# Reading a Designed Interface: A Minibinder Against Ribosomal Protein bL21

The target is the large ribosomal subunit protein bL21 from Bacillota.

Target sequence: MYAIIKTGGKQYKAEVGEAIYVEKLDADEGKQVTFDEVIMVAGEGDAKIGTPTVKGATVTGKVEKQGREKKVVTYKYKPKKHSHQKKGHRQPYTKVVIDAINA

Starting design, the first baseline: GESERRRRRESRFIELIVDPLNRLEELPDGSPEEAKAIFERFFEGMYRVMGSLSRKEGRIFIALLRAQGLSRYVPEAKRAYRDVARRLPRENQ

The predicted pose of the binder on its target:
Amino acid sequence: MYAIIKTGGKQYKAEVGEAIYVEKLDADEGKQVTFDEVIMVAGEGDAKIGTPTVKGATVTGKVEKQGREKKVVTYKYKPKKHSHQKKGHRQPYTKVVIDAINA
Amino acid sequence: GESERRRRRESRFIELIVDPLNRLEELPDGSPEEAKAIFERFFEGMYRVMGSLSRKEGRIFIALLRAQGLSRYVPEAKRAYRDVARRLPRENQ
Repeated sequence: MYAIIKTGGKQYKAEVGEAIYVEKLDADEGKQVTFDEVIMVAGEGDAKIGTPTVKGATVTGKVEKQGREKKVVTYKYKPKKHSHQKKGHRQPYTKVVIDAINA
Repeated sequence: GESERRRRRESRFIELIVDPLNRLEELPDGSPEEAKAIFERFFEGMYRVMGSLSRKEGRIFIALLRAQGLSRYVPEAKRAYRDVARRLPRENQ
């Protein structure tokens, strides 16, 4: 069974036992989280397509890590007075291991 | 087994769907040309990954677009499907 969830303005494929790396959630490591914006469920029988969400469907998982992506060095063309400090963007993320798809 | 192969095919289809949905949300103004390119990439990916350009799975994707409030892109998605289908080696001589 598979689902597509929407969280933090983005969509993710959910499968039990797999991890997803979502936009940062305010949840401590080890806490369970519930995603209630399930936009599609597939993999057992006919696909269920949300309108806009699949009614009564949820996806649950456990927060495994609160992290940040590796530093992305953005090369900026700057004047000769270039600072030695490079501004990196490290996007915060939450690693969630999916433990159930309730549809 | 056969059920594992079916599960893998459905898994690949679901994974393919996620990309165009995310890309459409990142478009500043929803340009028709940019949207069509996203859909062409999706349908080309379907052919490459799944071995055929499935009309059924295409209809599921369009239904999903409508359900998510993206109906304004349905004409571009249908056009992209036709254009990709025309380019595939299913050549009618």

Every structure here, and every verdict on binding, is computed by a structure prediction model that judges the interface; none of it is measured in a laboratory.

## p.Ile14Val

The first replacement is p.Ile14Val, on helix 1 of the binder. In the baseline, Ile14 packs against Ile4, Lys13, Met40 and Ala42 of the target, a mostly greasy patch.

Versus the baseline, the p.Ile14Val mutant is probably an equally good binder, so the baseline stays as it is. Val14 keeps its packing on target Ile4 and Lys13, gains Tyr2, and gives up Met40 and Ala42. Valine is one carbon shorter but just as nonpolar, which may be why the exchange evens out.

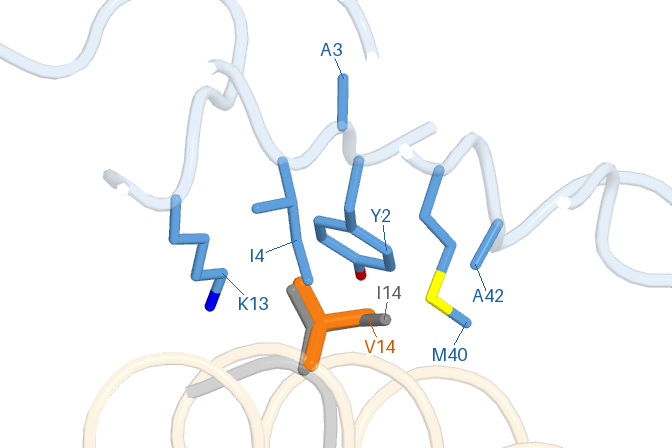
Close-up of p.Ile14Val, with the old side chain in gray, the new one in orange and target residues Tyr2, Ala3, Ile4, Lys13, Met40 and Ala42 in blue. The close-ups each come from a single predicted structure, whose polar contacts are dashed; only those that persist from model to model count as bonds in the text.

## p.Ala63Arg

Position 63 lies on helix 3, the binder's other contact helix. Ala63 only grazes target Ile49. The replacement, p.Ala63Arg, puts a long, positively charged side chain there.

The predicted outcome of p.Ala63Arg is no real change in binding to the target, and the baseline is kept. Arg63 now packs properly against target Ile49. The carbon chain of arginine can cover a nonpolar neighbor, but its charge finds no partner here, so the added contact plausibly brings little.

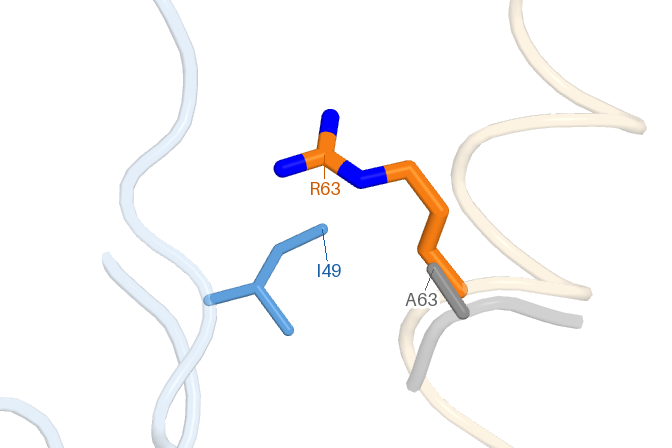
Close-up of p.Ala63Arg, with target residue Ile49 drawn.

## p.Ile60Met

Consider p.Ile60Met, also on helix 3. Ile60 sits at the fringe of the interface, just reaching Met40 and Ile49 of the target.

Relative to the baseline, the predicted affinity of this binder for the target is neither raised nor lowered, and the baseline carries on. Met60 does pack on both target Met40 and Ile49. One nonpolar side chain has replaced another, so the chemistry hardly changes, and the fuller contact does not show up as a predicted gain.

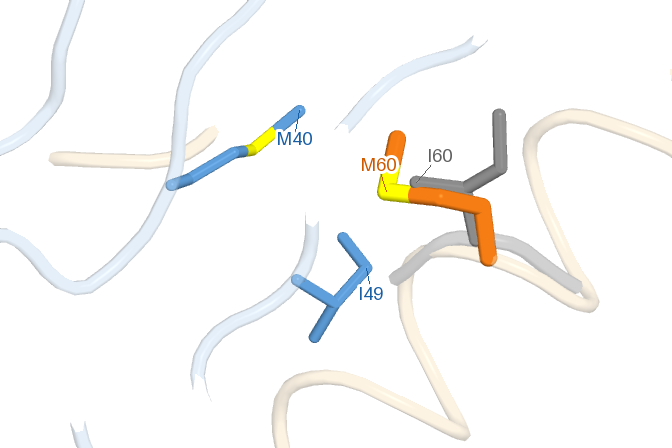
Close-up of p.Ile60Met, with target residues Met40 and Ile49 drawn.

## p.Asn22Trp

Asn22, toward the end of helix 1, packs on Lys10 and Gln11 of the target. It also forms two kinds of hydrogen bond with target Gln11: one from its own backbone, and one from its side chain to the target's backbone. The replacement is p.Asn22Trp, large and aromatic.

The p.Asn22Trp mutant is set against the baseline, and its predicted binding to the target is found to be indistinguishable. The baseline stays. Trp22 keeps the side-chain hydrogen bond to the backbone of Gln11 and adds packing on target Tyr12, but the bond from its own backbone is gone. Nearby, the binder's Val18 loses its packing on target Ile4 and Lys13. The broad new surface probably pays for what is lost around it.

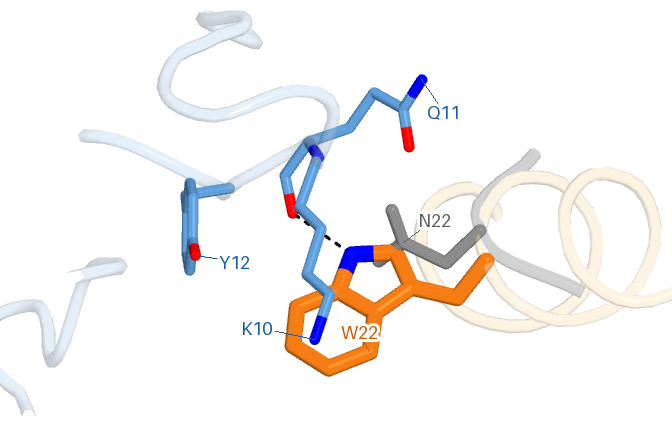
Close-up of p.Asn22Trp, with target residues Lys10, Gln11 and Tyr12 drawn.

## p.Val18Ala

Val18 is in the middle of helix 1's contact face, packed against Ile4, Gln11, Tyr12 and Lys13 of the target. The replacement p.Val18Ala trims it to a single methyl group.

Under p.Val18Ala, the interface with the target is predicted to become much weaker, and the baseline is retained. Ala18 still packs on target Gln11, but its contacts with Ile4, Tyr12 and Lys13 disappear. The likely reason is size: alanine is too small to fill the space that valine occupies.

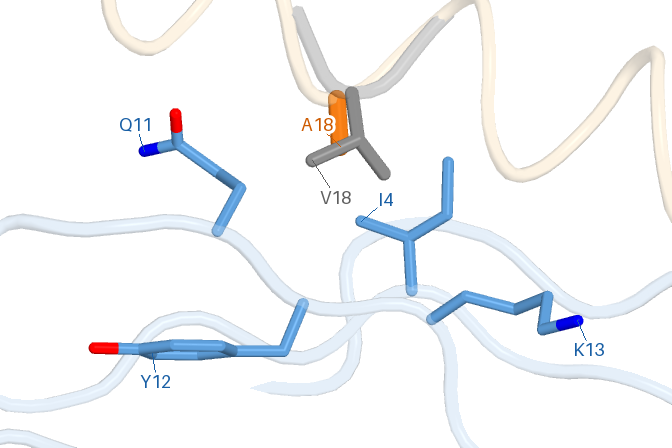
Close-up of p.Val18Ala, with target residues Ile4, Gln11, Tyr12 and Lys13 drawn.

## p.Ala67Gly

Ala67, on helix 3, lies lightly against the target loop formed by Ile49, Gly50, Thr51 and Pro52. The replacement p.Ala67Gly removes its only side-chain carbon.

Versus the baseline, the p.Ala67Gly mutant is probably the stronger binder, and it becomes the new baseline. Gly67 itself still makes only light contact, with target Gly50, Thr51 and Pro52. The gains are in its neighbors: the binder's Ile60 now packs on target Met40, and Leu64 on target Ile39. Perhaps the smaller residue lets helix 3 settle closer to the target.

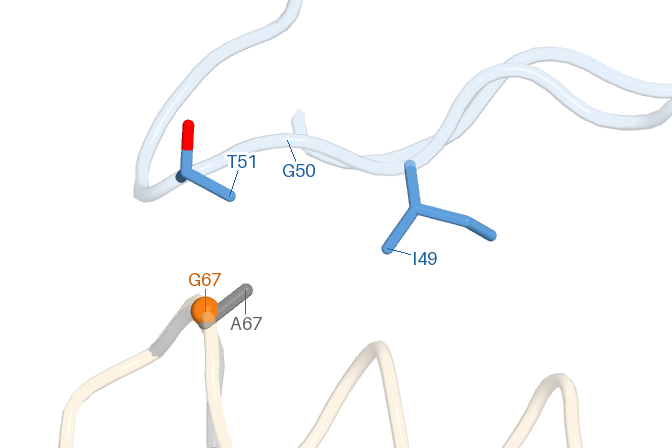
Close-up of p.Ala67Gly, with target residues Ile49, Gly50 and Thr51 drawn.

## p.Glu10Met with p.Leu64Val

This mutant carries two replacements. On helix 1, p.Glu10Met changes a negatively charged residue that packs on Tyr2 and Gly43 of the target. On helix 3, p.Leu64Val shortens a side chain that packs on target Ile39 and Ile49.

The predicted outcome of the pair is a gain in binding to the target, and both replacements join the baseline. Met10 packs on target Tyr2 and Ala42. Val64 touches Ile39, Met40 and Ile49 only lightly, and Ile60 of the binder loses its packing on Met40. A nonpolar methionine seems better suited than a charged glutamate to lie against Tyr2 and Ala42, but the replacements are not tested separately, so the credit stays shared.

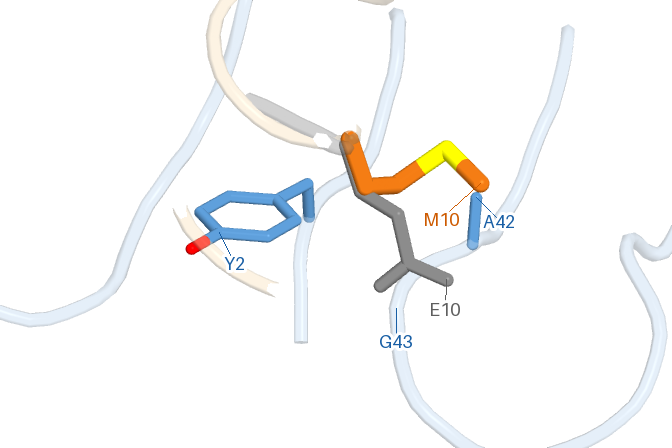
Close-up of p.Glu10Met, with target residues Tyr2, Ala42 and Gly43 drawn.

## p.Asn22Ser with p.Ala63Tyr

Consider p.Asn22Ser together with p.Ala63Tyr. Asn22 still packs on Lys10 and Gln11 of the target and holds its hydrogen bonds with Gln11, while Ala63 just meets target Ile49.

Relative to the baseline, the predicted affinity of this binder for the target is greatly lowered, so the baseline is unchanged. Ser22 keeps only a hydrogen bond to target Gln11, while Tyr63 packs on Ile49. Elsewhere, the binder's Ile17 loses Met40 and Val18 loses Lys13. Serine's shorter side chain may explain the lost packing at position 22, but the pair leaves open which replacement does the harm.

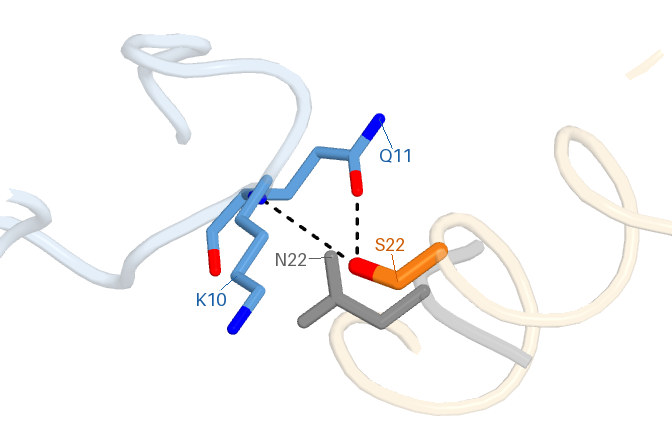
Close-up of p.Asn22Ser, with target residues Lys10 and Gln11 drawn.

## p.Glu25Arg with p.Ile60Phe

Glu25, at the far end of helix 1's contact face, forms a salt bridge with Lys6 of the target. Ile60, on helix 3, lies at the edge of target Met40 and Ile49. The mutant combines p.Glu25Arg, which reverses a charge, with p.Ile60Phe, which adds an aromatic ring.

The double mutant is set against the baseline, and its predicted binding to the target is found to be inferior. The baseline remains. Arg25 now places a positive charge near the positive Lys6, though it gains a hydrogen bond to target Gln11. Phe60 packs on Met40, Ala47 and Ile49. Meanwhile Met10 loses Ala42, Ile17 loses Met40, and Asn22 loses its backbone hydrogen bond to Gln11. Repulsion between like charges is one possible cause, but the bulk of Phe60 is another, and this mutant cannot separate them.

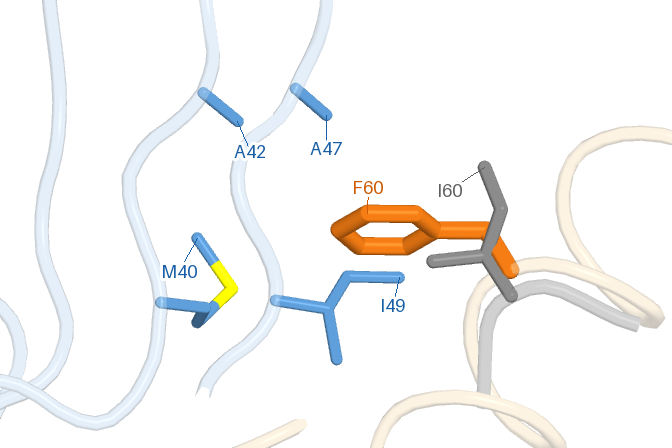
Close-up of p.Ile60Phe, with target residues Met40, Ala42, Ala47 and Ile49 drawn.

## p.Ser11Met with p.Asn22Arg

Both replacements are on helix 1. Ser11 packs on target Tyr2 and hydrogen-bonds to target Lys13 through both its backbone and its side chain. Asn22 has the Lys10 and Gln11 contacts already described. The mutant carries p.Ser11Met and p.Asn22Arg.

Under this pair, the interface with the target is predicted to become much weaker, and the baseline stands. Met11 still packs on Tyr2 but has lost its hydrogen bonds to Lys13. Arg22 keeps packing on Gln11 and bonding to its backbone, without the Lys10 packing or the bond from its own backbone. Methionine's side chain cannot replace serine's polar contact, which may contribute, though neither replacement can be blamed alone.

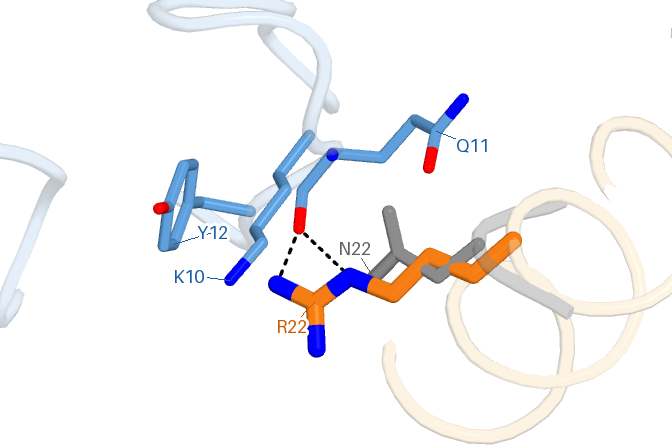
Close-up of p.Asn22Arg, with target residues Lys10, Gln11 and Tyr12 drawn.

## p.Ile17Val with p.Gly30Thr

Ile17, on helix 1, packs on Ile4 and Met40 of the target. Gly30 is in a loop of the binder and has no lasting contact with the target. The replacements are p.Ile17Val and p.Gly30Thr.

Versus the baseline, this double mutant is probably an equally good binder, and the baseline is kept. Val17 holds on to target Ile4 but not Met40, while the binder's Met10 picks up packing on Gly43. Thr30 remains clear of the target. Valine preserves the nonpolar character of position 17, which may be enough there.

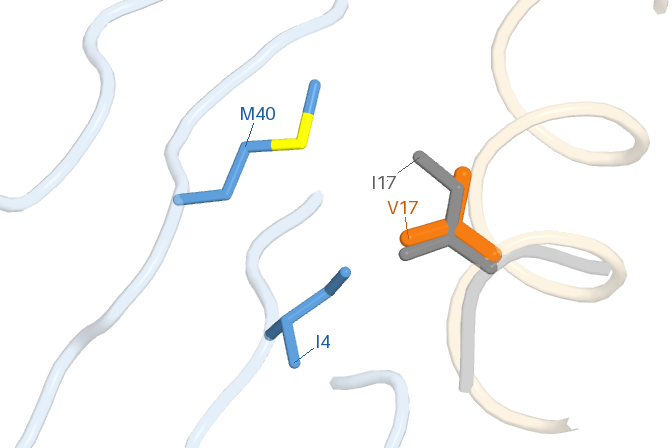
Close-up of p.Ile17Val, with target residues Ile4 and Met40 drawn.

## p.Gly45Ala

Gly45 belongs to helix 2, which lies away from the interface, and it makes no lasting contact with the target. The replacement p.Gly45Ala adds one methyl group.

The predicted outcome of p.Gly45Ala is a severe loss of binding to the target, so the baseline does not change. The model no longer places the binder on the target with any confidence, leaving no contacts worth interpreting. The contacts therefore do not explain the result. One possibility is that even a methyl group is too large for this spot inside the binder.

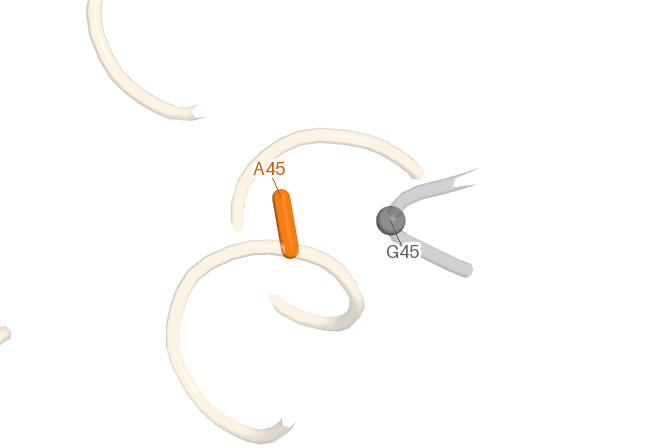
Close-up of p.Gly45Ala, where no target residue is close enough to be drawn.

## p.Pro20Ala

Consider p.Pro20Ala. Pro20 is in helix 1, between residues that face the target, but has no lasting contact of its own.

Relative to the baseline, the predicted affinity of this binder for the target is raised, and p.Pro20Ala enters the baseline. Ala20 does not touch the target either. Around it, the binder's Arg7 now packs on Tyr2 and Ala63 on Ile49, while Met10 loses Ala42. Proline fits poorly within a helix and alanine fits well, so a steadier helix 1 is a reasonable guess at the cause.

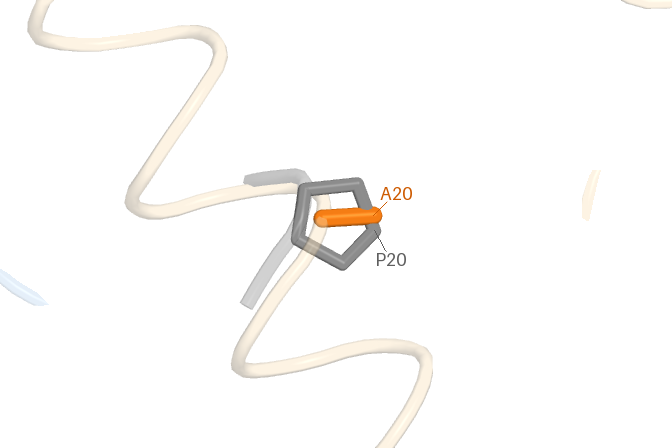
Close-up of p.Pro20Ala, where no target residue is close enough to be drawn.

## p.Val18Trp with p.Gln68Val

Val18 returns, this time enlarged by p.Val18Trp; it packs on target Ile4, Gln11, Tyr12 and Lys13. With it comes p.Gln68Val on helix 3, where Gln68 packs on target Ile39 and Pro52 and its side chain hydrogen-bonds to the backbone of Pro52.

The double mutant is set against the baseline, and its predicted binding to the target is found to be far inferior. The baseline holds. Trp18 only skims Gln11, Tyr12 and Lys13, and Val68 keeps Ile39 but loses Pro52. Arg7 drops its contacts with Tyr2, and Asn22 its backbone bond to Gln11, despite some new packing by Ile14 and Ile60. Tryptophan is probably too bulky for the space valine fills, though the loss of Gln68's polar contact may matter as well.

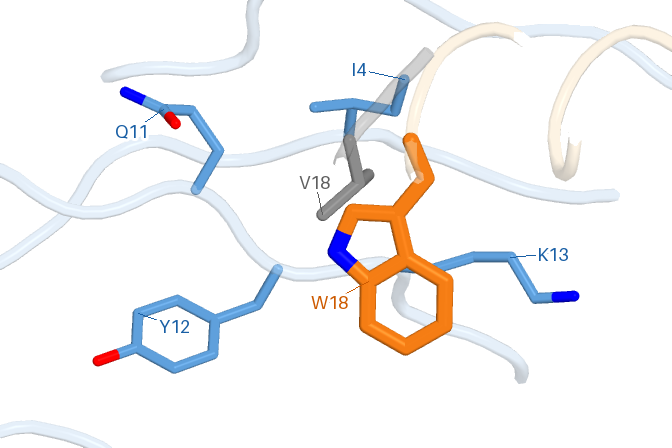
Close-up of p.Val18Trp, with target residues Ile4, Gln11, Tyr12 and Lys13 drawn.

## p.Glu25Arg

Here p.Glu25Arg is tried on its own. Glu25 again begins in a salt bridge with target Lys6.

Under p.Glu25Arg, the interface with the target is predicted to become neither stronger nor weaker, and the baseline stays. Arg25 merely brushes target Gly9. The salt bridge is gone, along with Arg7's packing on Tyr2 and Asn22's backbone bond to Gln11. This salt bridge appears to contribute little overall, perhaps because Arg25 can turn away from Lys6. The result also casts more suspicion on p.Ile60Phe in the earlier pair, though that pair was built on a different baseline.

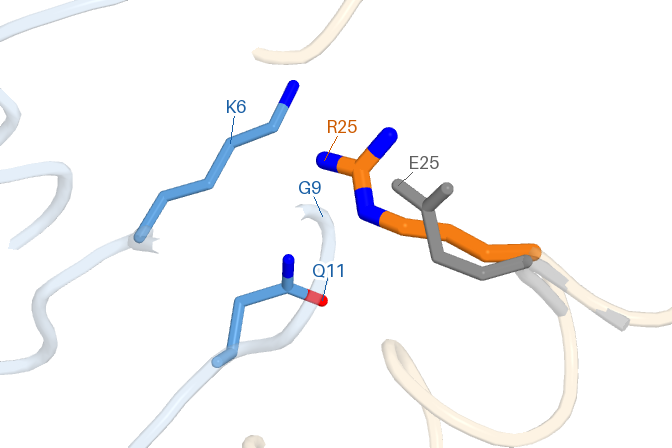
Close-up of p.Glu25Arg, with target residues Lys6, Gly9 and Gln11 drawn.

## p.Ile14Asp with p.Gly67Tyr

The two replacements are p.Ile14Asp on helix 1 and p.Gly67Tyr on helix 3. Ile14 packs on Tyr2, Ile4, Lys13 and Met40 of the target; Gly67 rests lightly by Gly50, Thr51 and Pro52.

Versus the baseline, this double mutant is probably a much weaker binder, and the baseline is kept. Asp14 still packs on Tyr2 and Lys13 but loses Ile4 and Met40. Tyr67 packs on Gly50 and Thr51, while Arg7 loses its contacts with Tyr2. A charged aspartate suits a nonpolar patch badly, although the bulky Tyr67 may share the blame.

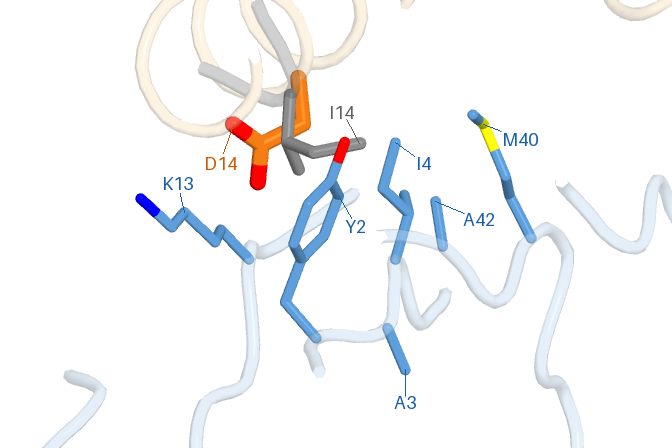
Close-up of p.Ile14Asp, with target residues Tyr2, Ala3, Ile4, Lys13, Met40 and Ala42 drawn.

## The final design

The best design overall is the starting one with p.Ala67Gly, p.Glu10Met, p.Leu64Val and p.Pro20Ala. It is predicted to bind far more strongly than the start.

Final design: GESERRRRRMSRFIELIVDALNRLEELPDGSPEEAKAIFERFFEGMYRVMGSLSRKEGRIFIAVLRGQGLSRYVPEAKRAYRDVARRLPRENQ

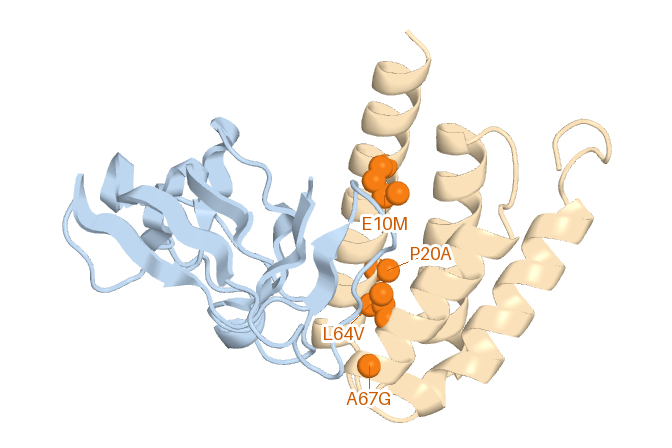
The whole final complex, with the target in pale blue, the binder in pale orange and the side chains that differ from the start as orange spheres.

## What this target wants from a binder

The predictions favor a helix 1 that lays a nonpolar stripe along the target's strands. Position 18 wants valine: alanine alone is much worse, and tryptophan fails in a pair. Positions 14 and 17 want branched nonpolar side chains, and isoleucine and valine both serve; aspartate at 14 appears only in a losing pair. Methionine at 10 suits the area around target Tyr2, though its gain arrived together with valine at 64.

Polar contacts matter around that stripe. Ser11 reaches target Lys13, Asn22 reaches Gln11, and Gln68 reaches the backbone of Pro52. Each is best kept, with some doubt, since the losses there came in pairs and tryptophan alone at 22 is tolerated. The Glu25 salt bridge with Lys6 looks dispensable.

Helix 3 favors a slim residue at 67, where glycine is better than alanine. Positions 60 and 63 accept methionine and arginine without gain, while phenylalanine and tyrosine there appear only in losing pairs.

Finally, look beyond the contacts. Alanine is favored over proline at 20 and glycine over alanine at 45, though neither position touches the target. The things to avoid are a hole or excess bulk at 18, probably a charge at 14, and any change at Gly45 made on the assumption that distance from the target makes it safe.